Scientist: What surface does this binder cover?

Colleague: A patch on a MOSC domain-containing protein from Wenzhouxiangella sp., where a hydrophobic helical stretch lies beside an exposed strand. The 85-residue minibinder meets it mainly with its first helix and third strand. All structures and binding effects here are computed, not measured in a laboratory.

Scientist: The target sequence is: MLKYVSLLETRAGGGSRQTGARLKDDGTILIEGHDLGPGVDVFLGAGMTEYEWALSIKPPGVRALKMALACDDDVLAALGQRFSGDASADLQPFLDSNDVPYEFWSRLGE

The starting binder, our baseline, is: EMYIYLYRRSDGRVEPLEPVSDIDDADARRLIAFLERAQDYRNGRPPPDAGQPDVTIGGLVLDEFTQRRDADGSRDPIFYFRERR

Predicted structure:
Amino acid sequence: MLKYVSLLETRAGGGSRQTGARLKDDGTILIEGHDLGPGVDVFLGAGMTEYEWALSIKPPGVRALKMALACDDDVLAALGQRFSGDASADLQPFLDSNDVPYEFWSRLGE
Amino acid sequence: EMYIYLYRRSDGRVEPLEPVSDIDDADARRLIAFLERAQDYRNGRPPPDAGQPDVTIGGLVLDEFTQRRDADGSRDPIFYFRERR
């Protein structure tokens, strides 16, 4: 059973973008992103060069996610199959469209 | 109706951004638009045509942002601001 899957990893223009999903011991799935470089400043402004964020899906939400994916087993493998690369952009809208509850957090860094 | 929570973080303390009652409608719209812009960025969408967003209030700069989930399922944004370095 996967405990981590990479959804997006790019390096360009002196920066990087990384998105992944991990399965915690308590059954929570964290969808995490960490972006570095001048692209952060271009998009989010104010001299920021780091953007870090997470969506936290607690076990009741994981059940809803599995139902939405029609997945009975390895949920991280299912996420990787459906939401990798350019498709990673569809993951949060998918959670919203299927009423999958999650908590959101993010931080900006200079 | 959506509520917006604003906090100031200084020297390890977090306190409400005073005076919060002085935040005008334009400030509120700008902060909500920034949430949408940050979501677009996370989701790989092209940025809006507008220039860089203004993530400041009263000389403080945006540090963290999240959502508070109430018992009725509403999601109210929370913004944490800090002093410039």
């Amino acid at each position: 059973m996967l405990k981590y899957v990479s959804l997006l990893e790019t390096r360009a223009g002196g920066g990087s973008r990384q998105t992944g999903a991990r399965l915690k011991d308590d059954g929570t799935i964290l969808i995490e992103g960490h972006d570095l470089g001048p692209g952060v400043d271009v998009f989010l402004g104010a001299g920021m060069t780091e953007y870090e964020w997470a969506l936290s899906i607690k076990p009741p939400g994981v059940r809803a996610l599995k139902m939405a994916l029609a997945c009975d087993d390895d949920v991280l493998a299912a996420l990787g199959q459906r939401f990798s690369g350019d498709a990673s952009a569809d993951l949060q809208p998918f959670l919203d469209s299927n009423d999958v509850p999650y908590e959101f957090w993010s931080r900006l860094g200079e | 109706e959506m509520y917006i929570y604003l906090y100031r973080r200084s020297d390890g303390r977090v306190e409400p951004l005073e005076p919060v009652s002085d935040i005008d409608d334009a400030d509120a719209r700008r902060l909500i638009a920034f949430l949408e812009r940050a979501q677009d960025y996370r989701n790989g969408r092209p940025p809006p045509d507008a220039g860089q967003p203004d993530v400041t209030i009263g000389g403080l700069v945006l540090d963290e942002f999240t959502q508070r989930r109430d018992a009725d399922g509403s999601r109210d944004p929370i913004f944490y601001f800090r002093e410039r370095r």

Binder Arg82, in the fourth strand, forms a salt bridge with target Glu110. What happens to binding with Arg82 to Leu?

Colleague: Predicted binding decreases, and no reliable pose emerges. Leucine cannot pair with a carboxylate, so the missing salt bridge is the likely cost.

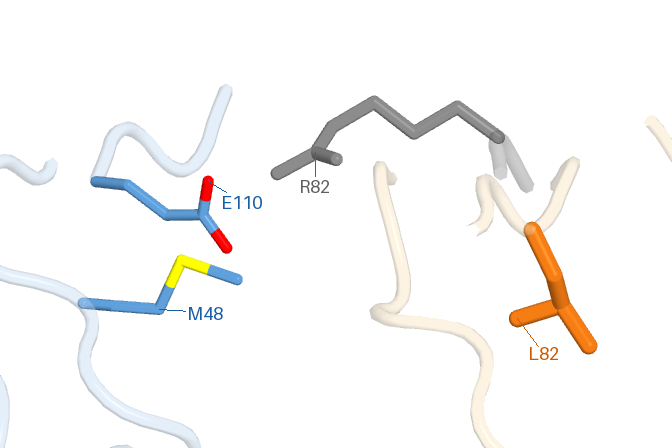
Arg82 to Leu overlaid on the baseline pose near target Met48 and Glu110, with the old side chain gray, the new one orange and target residues blue. In every panel, a dashed line is a polar contact in that particular model; the description keeps to bonds found in a majority of the models.

Scientist: Take Arg42 to Tyr, Asn43 to Ile and Phe65 to Leu together. In the helix, Arg42 hydrogen-bonds to target Tyr51 and Gln92 and lies against Tyr51, Trp53 and Phe104, while Asn43 touches target Pro93. In the third strand, Phe65 contacts target Tyr51, Phe104 and Leu108 and pairs backbones with Ser106. Weaker or stronger?

Colleague: Much weaker, the prediction says, with no dependable placement. Losing the arginine's hydrogen bonds may matter, but the three mutations can't be separated.

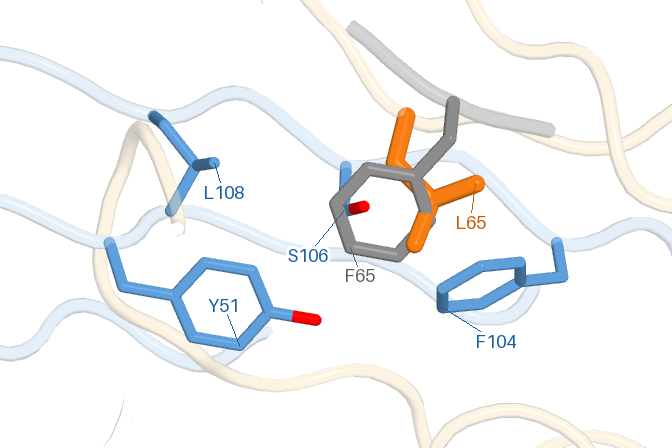
Phe65 to Leu overlaid on the baseline pose, with target Tyr51, Phe104, Ser106 and Leu108.

Scientist: Binder Leu62, in the third strand, rests on target Leu108. How would you characterise Leu62 to Asp?

Colleague: Very unfavourable: predicted binding suffers badly, and the pose is uncertain. Aspartate probably fails because it puts a water-loving charge against a hydrophobic side chain.

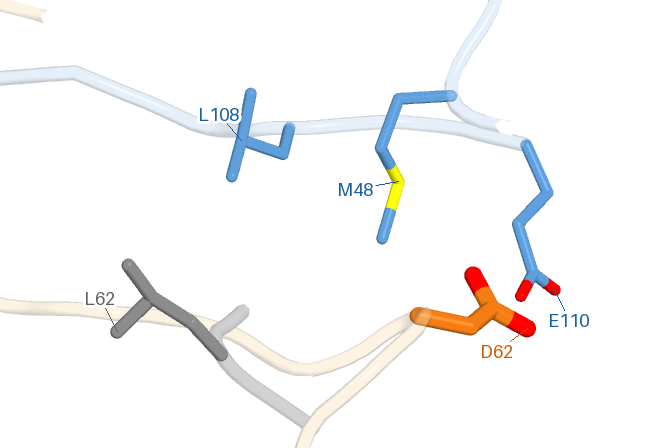
Leu62 to Asp overlaid on the baseline pose, with target Met48, Leu108 and Glu110.

Scientist: Binder Phe34, in the helix, contacts target Leu44 and Leu108, and binder Glu64 lies along target Trp105 and Arg107. Does binding drop with Phe34 to Val, Glu64 to Gln and Phe65 to Arg?

Colleague: Yes, it is predicted to drop sharply, leaving no trustworthy pose. The design shrinks a hydrophobic contact, removes a negative charge beside target Arg107 and puts a charge among aromatic rings. Any of these could contribute.

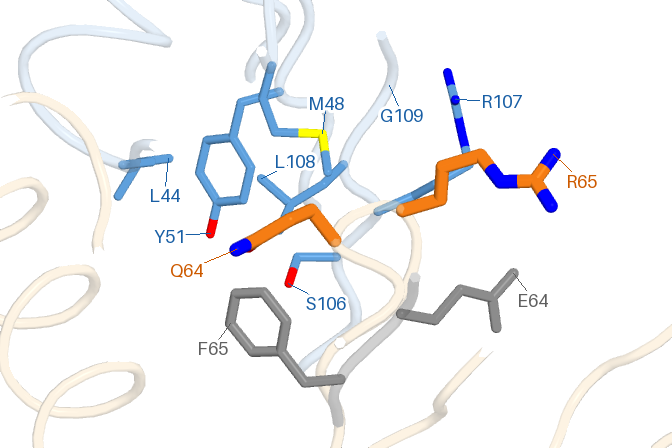
Phe65 to Arg and Glu64 to Gln overlaid on the baseline pose, with target Tyr51, Ser106, Arg107 and Leu108.

Scientist: Suppose Phe65 to Arg comes with Phe34 to Met and Pro53 to Glu. That binder loop proline touches target Leu44. What happens?

Colleague: Predicted binding falls steeply, again without a settled pose. Arg65 is a shared suspect, but both designs also replace Phe34, and this one brings a charge toward target Leu44.

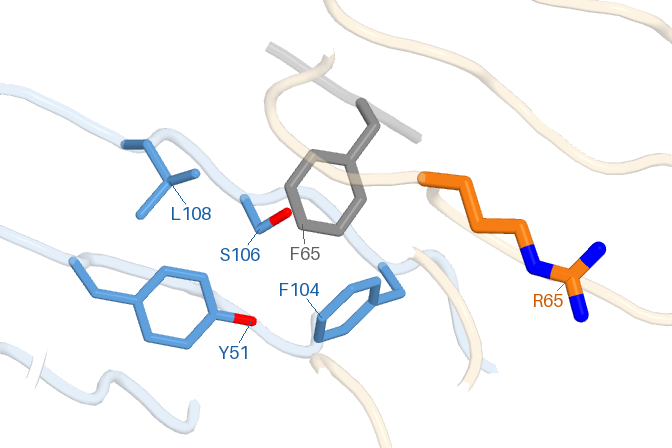
Phe65 to Arg, with target Tyr51, Phe104, Ser106 and Leu108.

Scientist: Binder Tyr41, in the helix, sits among target Arg17, Asp35, Val40, Phe43, Leu44 and Tyr51. It hydrogen-bonds to Asp35 and, through its backbone, to Arg17. Is Tyr41 to Phe weaker or stronger?

Colleague: Probably neither; the predictions are roughly equal. The bond to Asp35 goes, but the backbone bond and most of the packing remain, suggesting the ring matters more than the hydroxyl. The baseline keeps tyrosine.

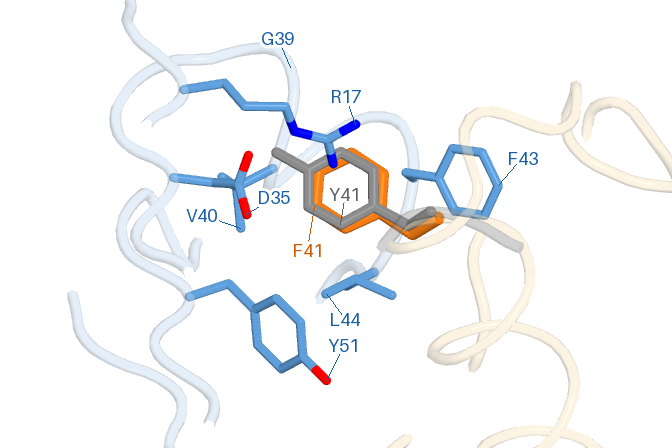
Tyr41 to Phe, with target Arg17, Asp35, Val40, Phe43, Leu44 and Tyr51.

Scientist: What about Arg42 to Leu alone, at the position that bonds to target Tyr51 and Gln92?

Colleague: Unfavourable: predicted binding suffers. Leucine still contacts target Tyr51, Trp53 and Phe104, but makes neither hydrogen bond. Binder Gln39 picks up target Gln92, while binder Tyr41 loses its backbone bond to target Arg17 and its contact with Leu44. Packing alone apparently cannot replace arginine's polar tip.

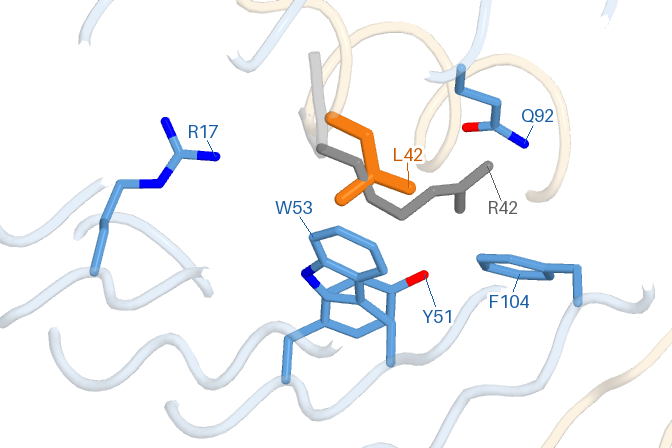
Arg42 to Leu, with target Tyr51, Trp53, Gln92 and Phe104.

Scientist: In the baseline, the helix residue Gln39 only grazes target Gln92 and Asp96. Does binding drop with Gln39 to Ala?

Colleague: No, it holds steady in the prediction. Alanine makes no lasting contact, and binder Arg84 gains a salt bridge to target Glu110. The glutamine seems dispensable, though the baseline stays as it is.

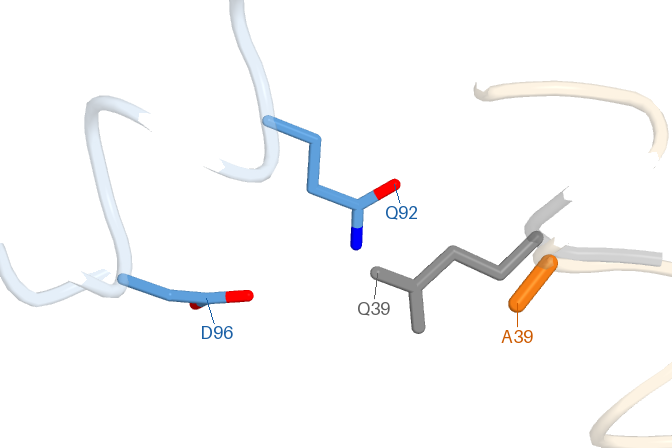
Gln39 to Ala, with target Gln92 and Asp96.

Scientist: Consider Arg42 to Lys, Pro47 to Phe and Pro53 to Arg. Those binder loop prolines touch target Phe43 and Leu44, respectively. What happens to binding?

Colleague: It is predicted to decrease greatly, with no clear docking position. Lysine keeps the charge but lacks arginine's flat hydrogen-bonding group, and replacing the prolines may loosen the loop. No single mutation can be blamed.

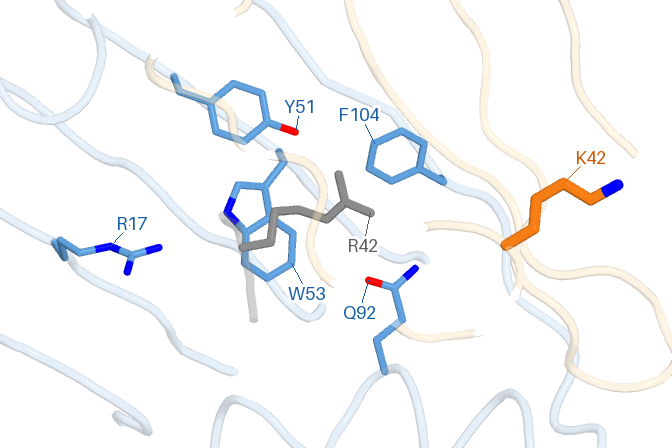
Arg42 to Lys overlaid on the baseline pose, with target Tyr51, Trp53, Gln92 and Phe104.

Scientist: Binder Arg69, in the third strand, just brushes target Tyr102. Would Arg69 to Met bind more weakly or more strongly?

Colleague: About equally, by the prediction, so it isn't kept. Methionine brushes Tyr102 too, and binder Gln52 gains a hydrogen bond to target Asp41. Position 69 seems to contribute little in this pose.

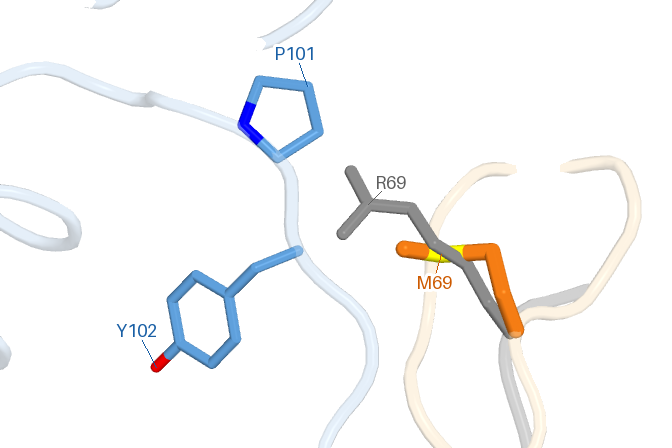
Arg69 to Met, with target Pro101 and Tyr102.

Scientist: Back at the fringe by target Gln92 and Asp96, how would you describe Gln39 to Glu?

Colleague: Neutral: predicted binding is essentially unaltered, and the baseline stands. Glutamate brings a like charge near target Asp96, but this edge is probably exposed enough for water to screen it.

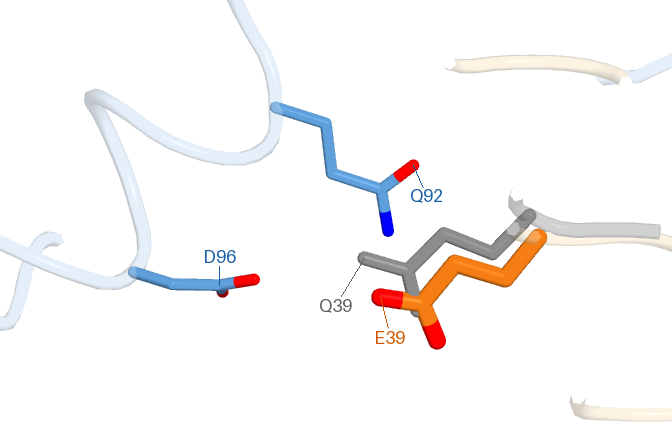
Gln39 to Glu, with target Gln92 and Asp96.

Scientist: Does binding drop with Arg42 to Pro, at the helix position facing target Tyr51, Trp53 and Phe104?

Colleague: Yes, the predicted drop is large, and no convincing pose remains. Proline cannot make arginine's hydrogen bonds and may also distort the helix, which could explain why it fares worse than leucine.

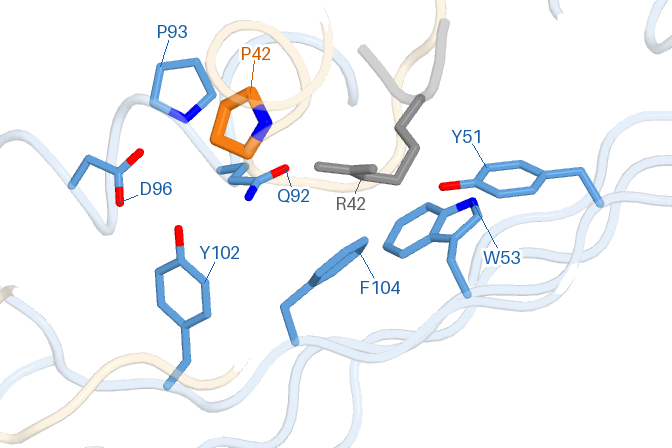
Arg42 to Pro overlaid on the baseline pose, with target Tyr51, Trp53, Gln92 and Phe104.

Scientist: Say the only mutation is Phe65 to Val, replacing the ring that contacts target Tyr51, Phe104 and Leu108. What happens?

Colleague: Predicted binding increases, and this becomes the baseline. Valine keeps the backbone pairing with target Ser106 but gives up the ring's packing. Binder Val61 now touches target Met48, while binder Glu64 leaves target Trp105. The contacts don't readily explain the gain; perhaps valine's preference for strands steadies the pairing.

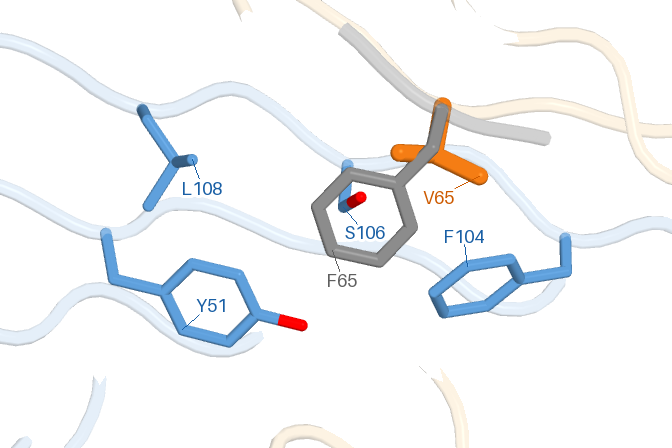
Phe65 to Val, with target Tyr51, Phe104, Ser106 and Leu108.

Scientist: Binder Gln52, in a loop, hydrogen-bonds to target Asp41 and touches Gly45. Is Gln52 to Arg weaker or stronger than this baseline?

Colleague: Likely neither; they are predicted to be similar, and glutamine stays. Arginine still touches both residues and trades the hydrogen bonds for a salt bridge with Asp41, apparently an even exchange.

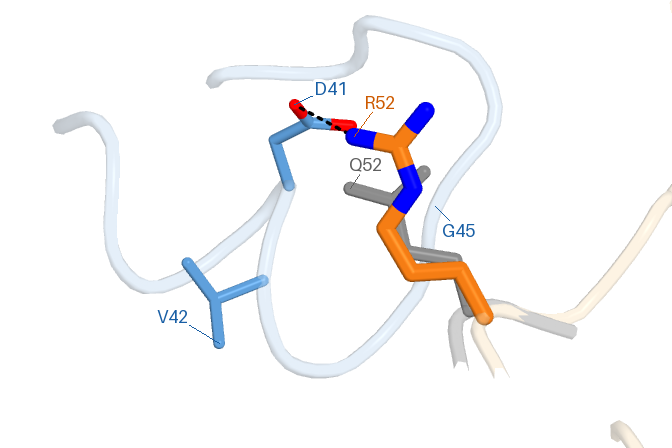
Gln52 to Arg, with target Asp41, Val42 and Gly45.

Scientist: Assess Arg42 to Glu, Arg45 to Tyr and Arg84 to Gln. Arg42 has its bonds to target Tyr51 and Gln92. The other two, in binder loops, make only glancing contact: Arg45 with target Phe43, Arg84 with target Ala46 and Glu110.

Colleague: Strongly unfavourable in the prediction, with the pose unresolved. Reversing the charge at 42 is a plausible cause, given the single substitutions there, but it isn't isolated.

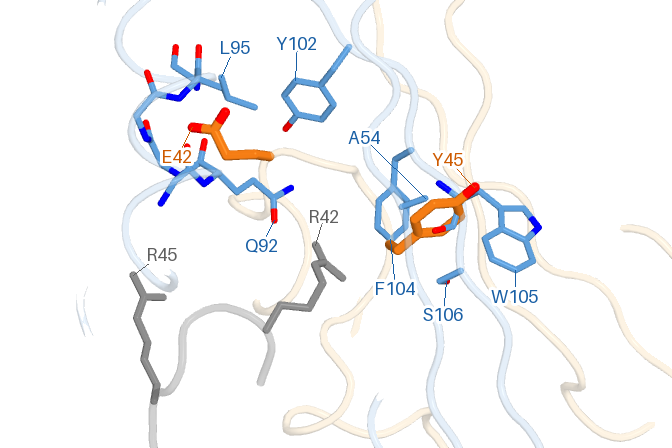
Arg42 to Glu and Arg45 to Tyr overlaid on the baseline pose, with target Gln92, Asp96, Tyr102 and Phe104.

Scientist: Binder Thr66, in the third strand, hydrogen-bonds to the backbone of target Phe104. Does Thr66 to Arg lower binding?

Colleague: No, predicted binding climbs, and Arg66 joins Val65 in the baseline. Arginine lies against target Trp105, as does binder Glu64 again. Binder Gln67 pairs backbones with target Phe104, and binder Arg69 bonds to the backbone of target Asp96, though binder Arg75 loses a bond to target Tyr102. Arginine suits an aromatic face, and the longer strand pairing probably helps.

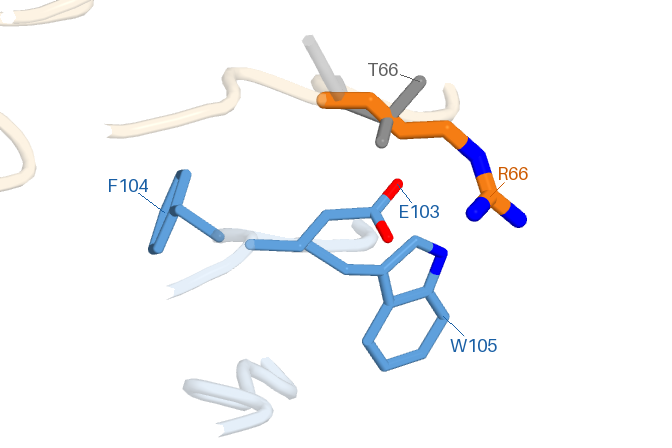
Thr66 to Arg, with target Glu103, Phe104 and Trp105.

Scientist: Now combine Tyr41 to Phe, Gly44 to Asp and Gln52 to Pro. Tyr41 bonds to target Asp35, the loop residue Gly44 scarcely reaches target Arg17, and Gln52 bonds to target Asp41. What happens?

Colleague: Binding is predicted to increase, and all three are kept. Phe41 retains its packing without the Asp35 bond, Asp44 forms a salt bridge with target Arg17, and Pro52 rests on target Leu44 and Gly45. Binder Asp40 gains contact with target Phe43, while binder Pro48 and Pro53 lose theirs with target Phe43 and Leu44. Phe41 alone was neutral earlier, so the salt bridge or a stiffer loop may be responsible, but neither is tested separately.

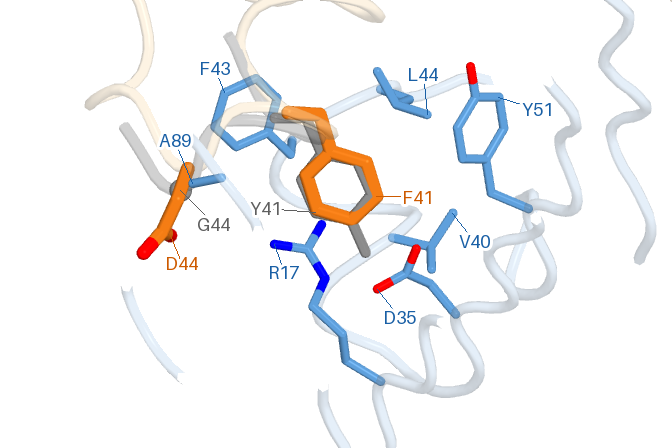
Tyr41 to Phe and Gly44 to Asp, with target Arg17, Asp35, Phe43 and Tyr51.

Scientist: Which design is best overall?

Colleague: That one, carrying Phe41, Asp44, Pro52, Val65 and Arg66. It is predicted to bind far better than the start, with a confidently modelled interface.

Its sequence is: EMYIYLYRRSDGRVEPLEPVSDIDDADARRLIAFLERAQDFRNDRPPPDAGPPDVTIGGLVLDEVRQRRDADGSRDPIFYFRERR

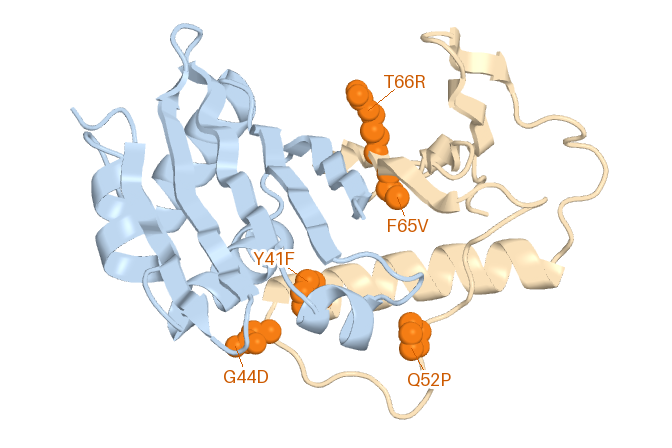
The final complex, with the target pale blue, the binder pale orange and side chains that differ from the start as orange spheres.

Scientist: So what does this target want from a binder?

Colleague: The predictions favour a strand that pairs with the target's backbone from Tyr102 to Leu108. It carries hydrophobic Leu62 against target Leu108, compact Val65 opposite target Ser106, and Arg66 over target Trp105. On the helix, they favour Arg42 bonding to target Tyr51 and Gln92, and an aromatic ring at 41 beside target Phe43 and Leu44. Binder Phe34 also covers hydrophobic surface, though it is never changed alone.

At the edges, the favoured design pairs Arg82 with target Glu110, Asp44 with target Arg17 and Arg69 with target Asp96, and sets Pro52 on target Leu44. Binder position 39 looks tolerant. The predictions argue against replacing Arg42, removing the charge at 82, or putting aspartate at 62, and they cast suspicion on any charge pressed into the hydrophobic patch.